# Nanobody design review: a Bacillota HEPN domain-containing protein

Target, the HEPN domain-containing protein: MNPQAKEWLDQSEYDLDTAKSLYRTRRYIYAIFMCHLAIEKALKALVVEQTDKAPPKTHNLINLIKLGNAVLTDEQTKFVSRLSLAGVVTRYPGELKQAIDEYPRHVTREYLNRTKEVVKCLKHQIG

Starting nanobody (VHH): EVQLVESGGGVVQPGGSLRLSCAASGFSIEDSIMSWVRQAPGKGPEWVSSITWFGDLRLYADSVKGRFTISRDNSKNTLYLQMNSLRPEDTALYYCARDGGFFFFNYFEYSSQGTLVTVSS

Computed backbone of the complex, before any changes:
């Protein structure tokens, strides 16, 4: 395994643990944000392993999936797309209330669980 | 070259309807979160709606829920916004964007120039 790919994976696992902690303390939108970062870093690890090049400075999970030739199920790919959409409501003035309403405990738990499985899947593709 | 070109804006009476289109070239929208954003005169940008790349989840600002419908046709590489029951407060420059899907900060990878929608008697 490329040493830089291992570093990205270690950071991915750290972010996943942070997401779990935020879920337990009812900080749901921030738990989902950490889910995004966990998958992003696992994808960047795969990009480094596949290309021997530094991953691009992007937060776009869809682009990283393509660059790393990530193998995900259709359901996992749909989930990654939904996760990417979760951030949109946090960017605009007056949208925090909507983000809280759209991402209650049960949605956040689902996203956390699916994130764990995606990271595990990506980790297995790295070796 | 990557381009997003919108159309369908214009002047309409309150209660009327318009359908905005946004045609993409230089990239496939099937790989993208797509968004509609509007900017009223003298105001900052306001998010209107976003759609996942498969169309399986669509989100709307509270101000437009029940009146606007976002859709996509990946085979035509085109994004749509159906606007019904239009109100004067919907008057704005509307633009579409390829959204990077990130939290807290604007992350539009590409955006259109915009089409003006005016709702007035």
């Amino acid at each position: 395994m490329n040493p830089q790919a291992k570093e990205w994976l270690d950071q991915s696992e750290y972010d996943l643990d942070t997401a779990k902690s935020l879920y337990r303390t009812r900080r749901y939108i921030y738990a989902i944000f950490m889910c995004h970062l966990a998958i992003e870093k696992a994808l960047k690890a795969l990009v480094v392993e596949q290309t021997d090049k530094a991953p691009p400075k992007t937060h776009n999970l869809i682009n990283l999936i393509k660059l790393g030739n990530a193998v995900l199920t259709d359901e996992q790919t749909k989930f990654v797309s939904r996760l990417s959409l979760a951030g949109v409501v946090t960017r605009y003035p007056g949208e925090l209330k909507q983000a809280i309403d759209e991402y209650p405990r049960h949605v956040t738990r689902e996203y956390l669980n699916r994130t764990k499985e995606v990271v595990k899947c990506l980790k297995h593709q790295i070796g | 070259e990557v381009q997003l070109v919108e159309s369908g804006g214009g002047v309409v009476q309150p209660g009327g309807s318009l359908r905005l289109s946004c045609a993409a070239s230089g990239f496939s929208i099937e790989d993208s979160i797509m968004s509609w954003v509007r900017q009223a005169p003298g105001k900052g940008p306001e998010w209107v709606s976003s759609i996942t790349w498969f169309g399986d989840l669509r989100l709307y600002a509270d101000s437009v829920k029940g009146r606007f419908t976002i859709s996509r046709d990946n085979s035509k590489n085109t994004l749509y916004l159906q606007m019904n029951s239009l109100r004067p407060e919907d008057t704005a420059l509307y633009y579409c964007a390829r959204d990077g899907g990130f939290f807290f900060f604007n992350y539009f990878e590409y955006s259109s120039q915009g089409t003006l929608v005016t709702v007035s008697s």

The target site was mostly helical. A hydrophobic stretch around L85 and V88 lay between an aromatic patch (Y30, F33, H36) and a more polar surface (K66, S81, R82), with loops contributing H59, N60 and R91. Numbering is sequential along each chain rather than by an antibody scheme. All structures and binding outcomes here were computed, not measured. Each variant was built on the incumbent, the best design so far.

## CDR2 and the target's S81–L85 surface

W53→H replaced a binder tryptophan that lay against target I62, T77 and S81 and made a backbone hydrogen bond to S81. Predicted binding improved greatly over the starting design, and this variant became the incumbent. Histidine gave up T77, kept the other contacts and added a hydrogen bond to S81, suggesting that a smaller, polar ring suited the serine better. Contacts also shifted elsewhere, including a new salt bridge from binder E30 to target K66.

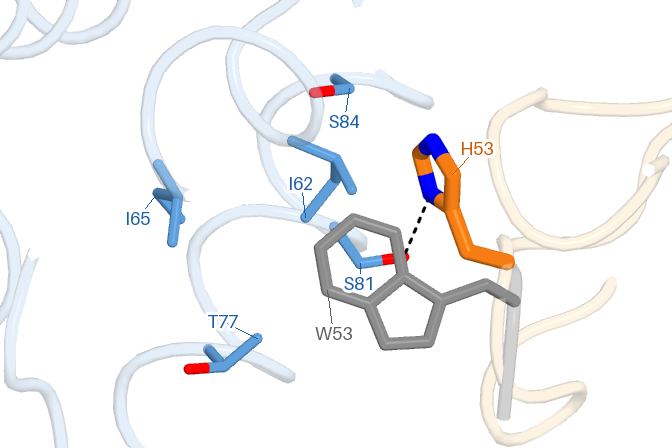
W53→H, with the old side chain gray, the new one orange, and target residues including I62, T77 and S81 blue. The close-ups each come from a single predicted structure, whose polar contacts are dashed; the text goes by what most predictions agree on, which may be fewer bonds.

L57→S shortened a leucine that touched target R82 and L85. Versus the incumbent, the variant was predicted to be an equally good binder, and it was not kept. Serine still reached R82 but lost L85, perhaps cheaply because other binder residues also covered that leucine.

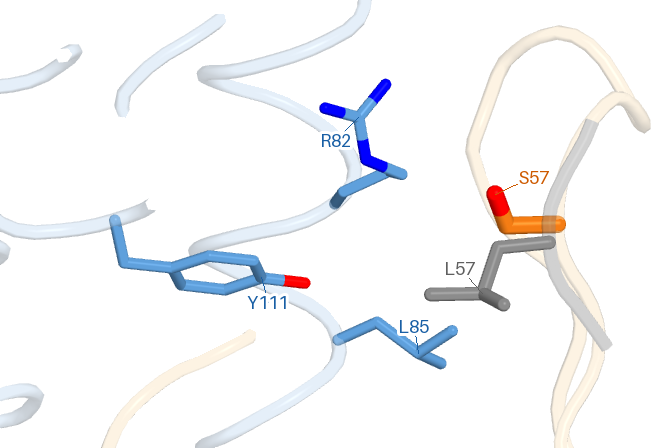
L57→S beside target R82, L85 and Y111.

T52→D put a charge where threonine had rested on target S81, R82 and L85. Expected binding was on par with the incumbent's, so threonine stayed. Aspartate hydrogen-bonded to S81 and retained L85, but contact with R82 went, as did binder D56's salt bridge to it. The gain and losses may have cancelled.

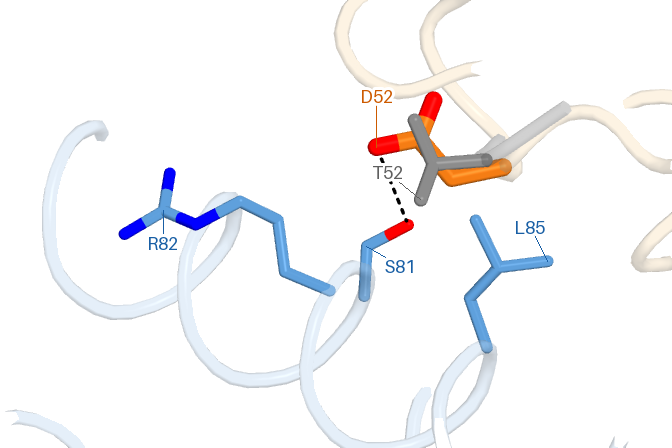
T52→D beside target S81, R82 and L85.

## CDR3 and CDR2, from the aromatic patch to target R82

D31→N/L57→Y/F103→E/F108→M touched every CDR. Binder D31 had bonded to target N60 and K66, L57 had met target R82 and L85, and F108 target Y92. Binder F103 had nestled among target I32, F33, H36, A86 and G87. Per the model, affinity probably did not change, and the incumbent stood. N31 traded the K66 salt bridge for a hydrogen bond, while Y57 and M108 kept their partners. E103 moved to target H59 and N60, and binder F102 took over I32, A86 and G87. One phenylalanine apparently covered for the other, so this was no evidence that the patch accepted a charge.

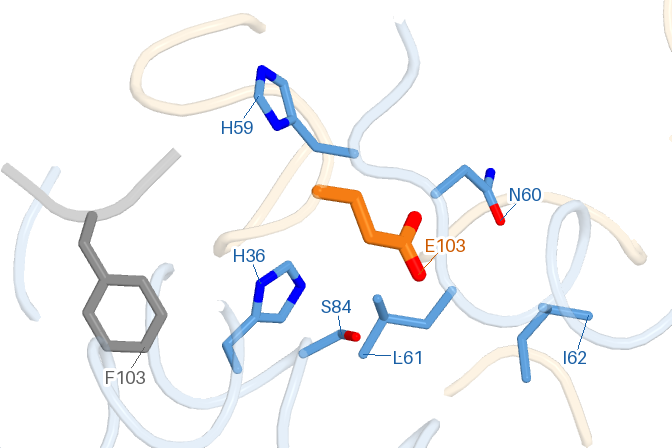
F103→E near target H36, H59 and N60, with the old binder laid onto the new pose.

D56→S removed the carboxylate that paired with target R82. Predicted engagement with the target fell sharply, and the mutation was dropped. The variant could not be placed reliably on the target. Losing an acid beside the arginine was a plausible cause, although T52→D had broken the same bridge without penalty while leaving negative charge in the loop.

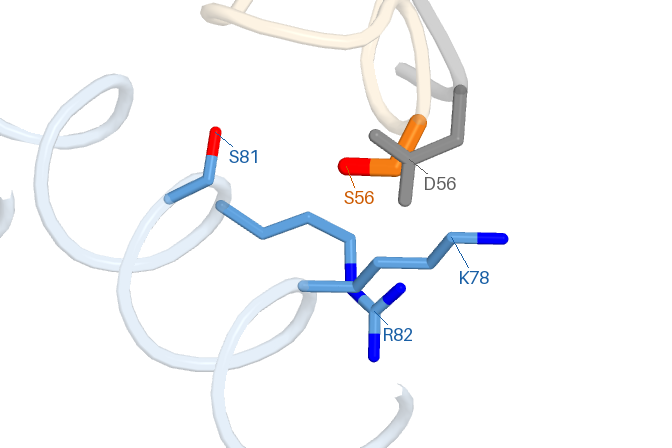
D56→S laid onto the earlier design's pose, near target K78, S81 and R82.

H53→P/F102→G/F105→E/F108→Y replaced the histidine at target I62 and S81, along with three phenylalanines. Binder F102 had covered target F33, H36, L37 and H59, F105 had grazed target R91, and F108 had leaned on target Y92. Computed binding held steady, and none of these mutations was adopted. P53 kept only its packing against S81, whereas Y108 added a hydrogen bond to Y92. Binder G101 and G102 formed backbone hydrogen bonds to target H36 and R91, respectively, which may have helped offset the losses.

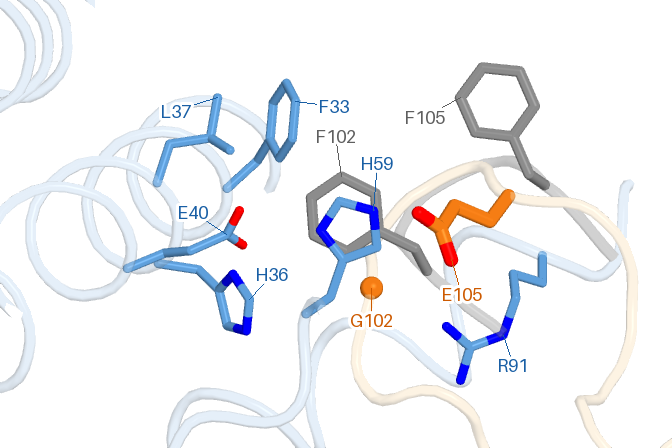
F102→G/F105→E near target F33, H36, H59 and R91.

L57→I/D99→R/F102→S/N106→S altered the leucine on target R82 and L85, the phenylalanine at the aromatic patch, and two partners of target R91: salt-bridged D99 and hydrogen-bonded N106. The variant was modelled as a far weaker binder than the incumbent and was discarded. I57 kept leucine's contacts, but S102 held only target H59. R99 paired with target E95, S106 bonded to the backbone of target V89, and both touched target V88. Binder T52 lost target S81 and R82, and binder K65 lost target E102. Reversing the charge beside R91 may have displaced the binder, though no variant isolated that mutation.

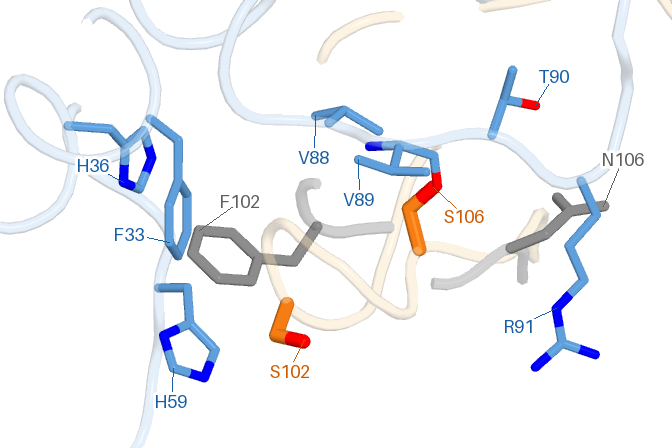
F102→S/N106→S near target H59, V88, V89 and R91.

H53→N/D56→S/F102→N/F104→Y changed the binder's partners for target S81, R82 and H36, plus F104, which had contacted target Y30, F33 and T90. Binding was expected to be much weaker than the incumbent's, and the variant was set aside. No trustworthy pose emerged. D56→S had done the same alone and could have accounted for the result, leaving the other mutations unjudged.

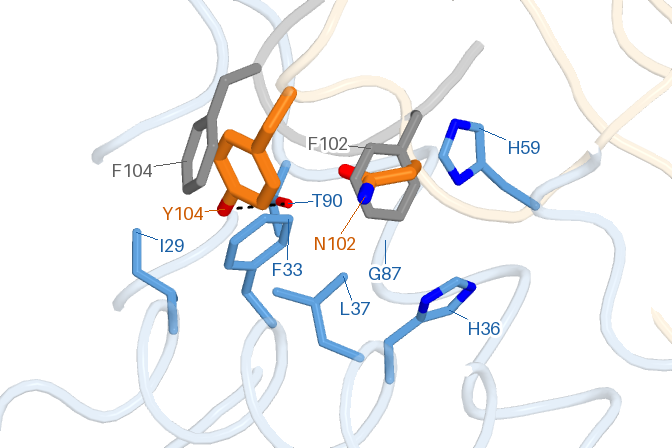
F102→N/F104→Y near target F33, H36, H59 and T90.

## Around target V88 and T90

S50→T added a methyl group to a serine lying against target V88. In the model this lowered affinity, so serine was retained. Threonine reached target L85 as well, but binder T52 lost target S81 and R82, and the salt bridge from binder K65 to target E102 broke. The extra bulk may have wedged these surfaces apart.

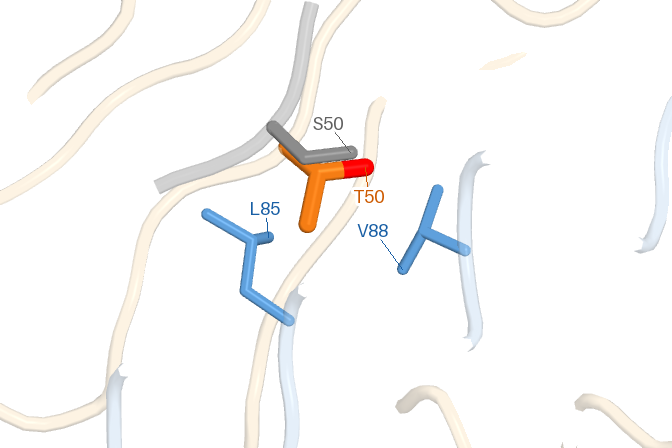
S50→T beside target L85 and V88.

F104→W enlarged a residue that sat against target Y30, F33 and T90, with a backbone hydrogen bond to T90. Predicted engagement remained steady, and phenylalanine stayed. Tryptophan kept Y30 and F33 but lost T90; its broader ring possibly made up the difference.

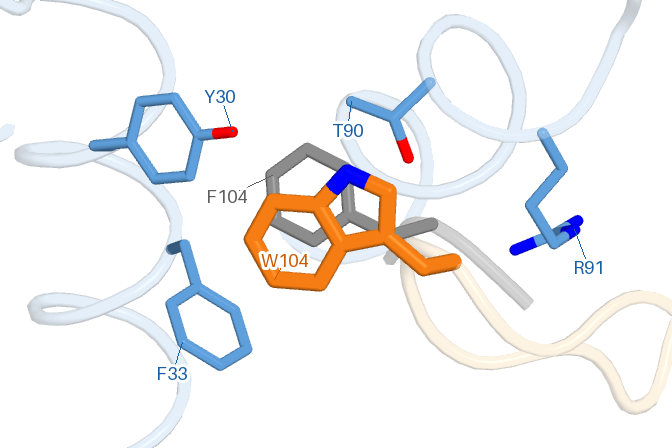
F104→W near target Y30, F33 and T90.

## The polar contacts at target N60, R82 and R91

S32→Y placed a large ring at a CDR1 position that had no consistent target contact. Predicted binding improved, making this variant the incumbent. Tyrosine only brushed target N60 and N63, while binder F102 and F105 gained backbone hydrogen bonds to target R91. The benefit may therefore have been indirect, through the positioning of CDR3.

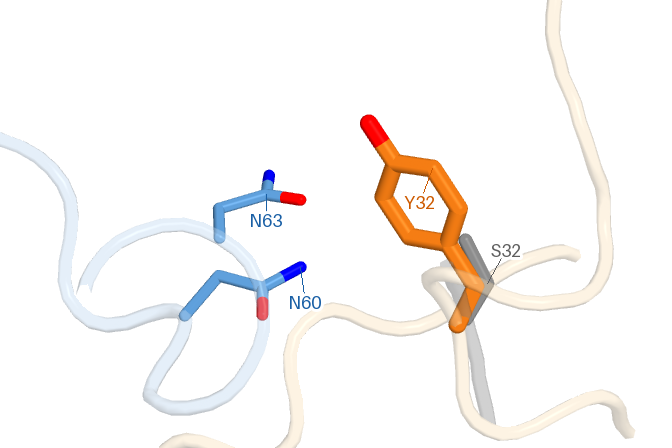
S32→Y beside target N60 and N63.

F105→E put an acid at a position whose backbone now bonded to target R91. The variant was predicted to bind about as well as the incumbent and was not adopted. The backbone bond survived, and binder Y107 gained one to R91 too. Glutamate formed no salt bridge, suggesting that the side chain mattered little.

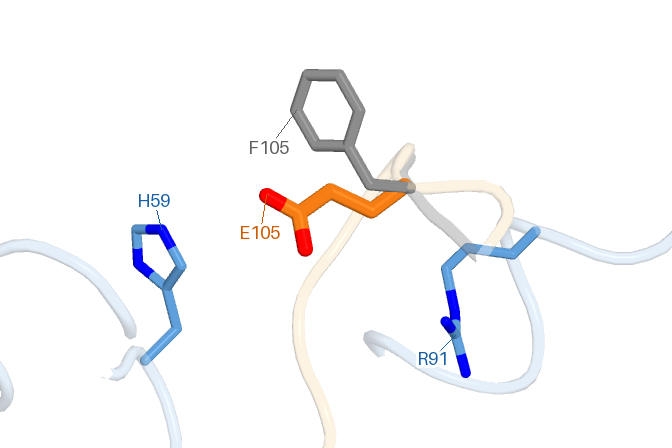
F105→E beside target H59 and R91.

L57→S, now in the Y32 background, again trimmed the leucine on target R82 and L85. Expected binding matched the incumbent's, and leucine remained. Serine kept only R82, and binder D56 lost its salt bridge to that arginine. The bridge alone thus seemed insufficient to explain the D56→S result.

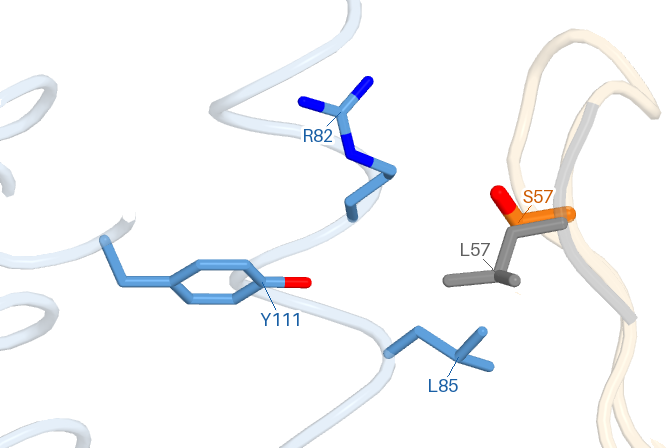
L57→S near target R82, L85 and Y111.

F105→H introduced a polar ring at the position backbone-bonded to target R91. Modelled affinity was essentially unaltered, so the incumbent stood. Histidine lost the bond and only skimmed R91, again pointing to a tolerant position.

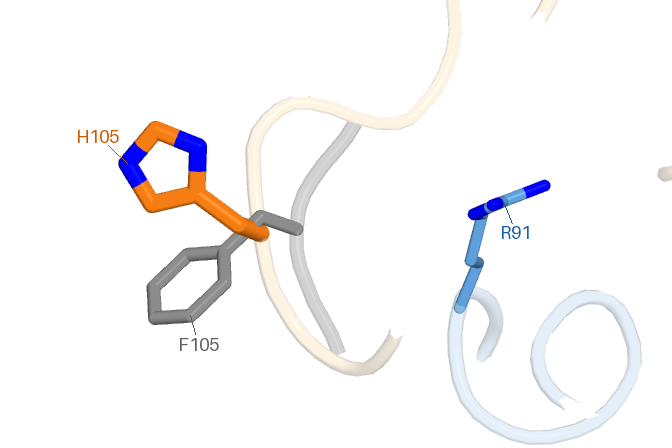
F105→H beside target R91.

E30→S/R58→S/F102→G/F105→E removed a glutamate paired with target K66 and an arginine with no lasting target contact. Both phenylalanines had made backbone bonds to target R91, and F102 had also covered target F33, H36, L37 and H59. Predicted engagement strengthened, and all four mutations were carried forward. S30 lost K66, S58 lightly touched target L85, and E105 only grazed R91. G102 kept its backbone bond, binder G101 gained one to target H36, and binder W47 and S50 settled onto target V88 as binder I33 and D99 left it. Glycine may have let the loop sit closer, but F102→G/F105→E had also appeared in a neutral variant, so no single mutation could be credited.

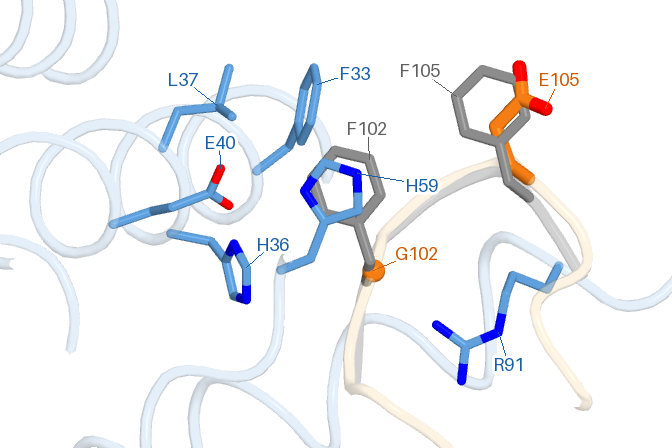
F102→G/F105→E near target F33, H36, L37, H59 and R91.

## The whole interface

The best design carried E30→S/S32→Y/W53→H/R58→S/F102→G/F105→E. It was predicted to bind far better than the start, with a confidently modelled interface.

Its sequence: EVQLVESGGGVVQPGGSLRLSCAASGFSISDYIMSWVRQAPGKGPEWVSSITHFGDLSLYADSVKGRFTISRDNSKNTLYLQMNSLRPEDTALYYCARDGGGFFENYFEYSSQGTLVTVSS

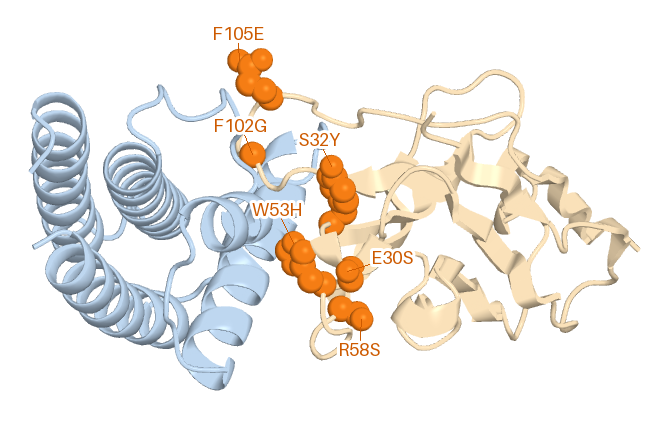
The final complex, with the target pale blue, the binder pale orange and the side chains changed from the start as orange spheres.

The predictions favored histidine at binder position 53, hydrogen-bonded to target S81, together with tyrosine at 32, a small serine at 50 and aspartate at 56. Binder F103 and F104 covered the aromatic patch, binder I33, T52 and L59 gathered around target L85, and binder D99 and K65 paired with target R91 and E102. Binder positions 57 and 105 were permissive, and 102 accepted glycine in combinations that retained F103. The predictions argued against threonine at 50, serine at 56 and, less certainly, a positive charge at 99 facing target R91.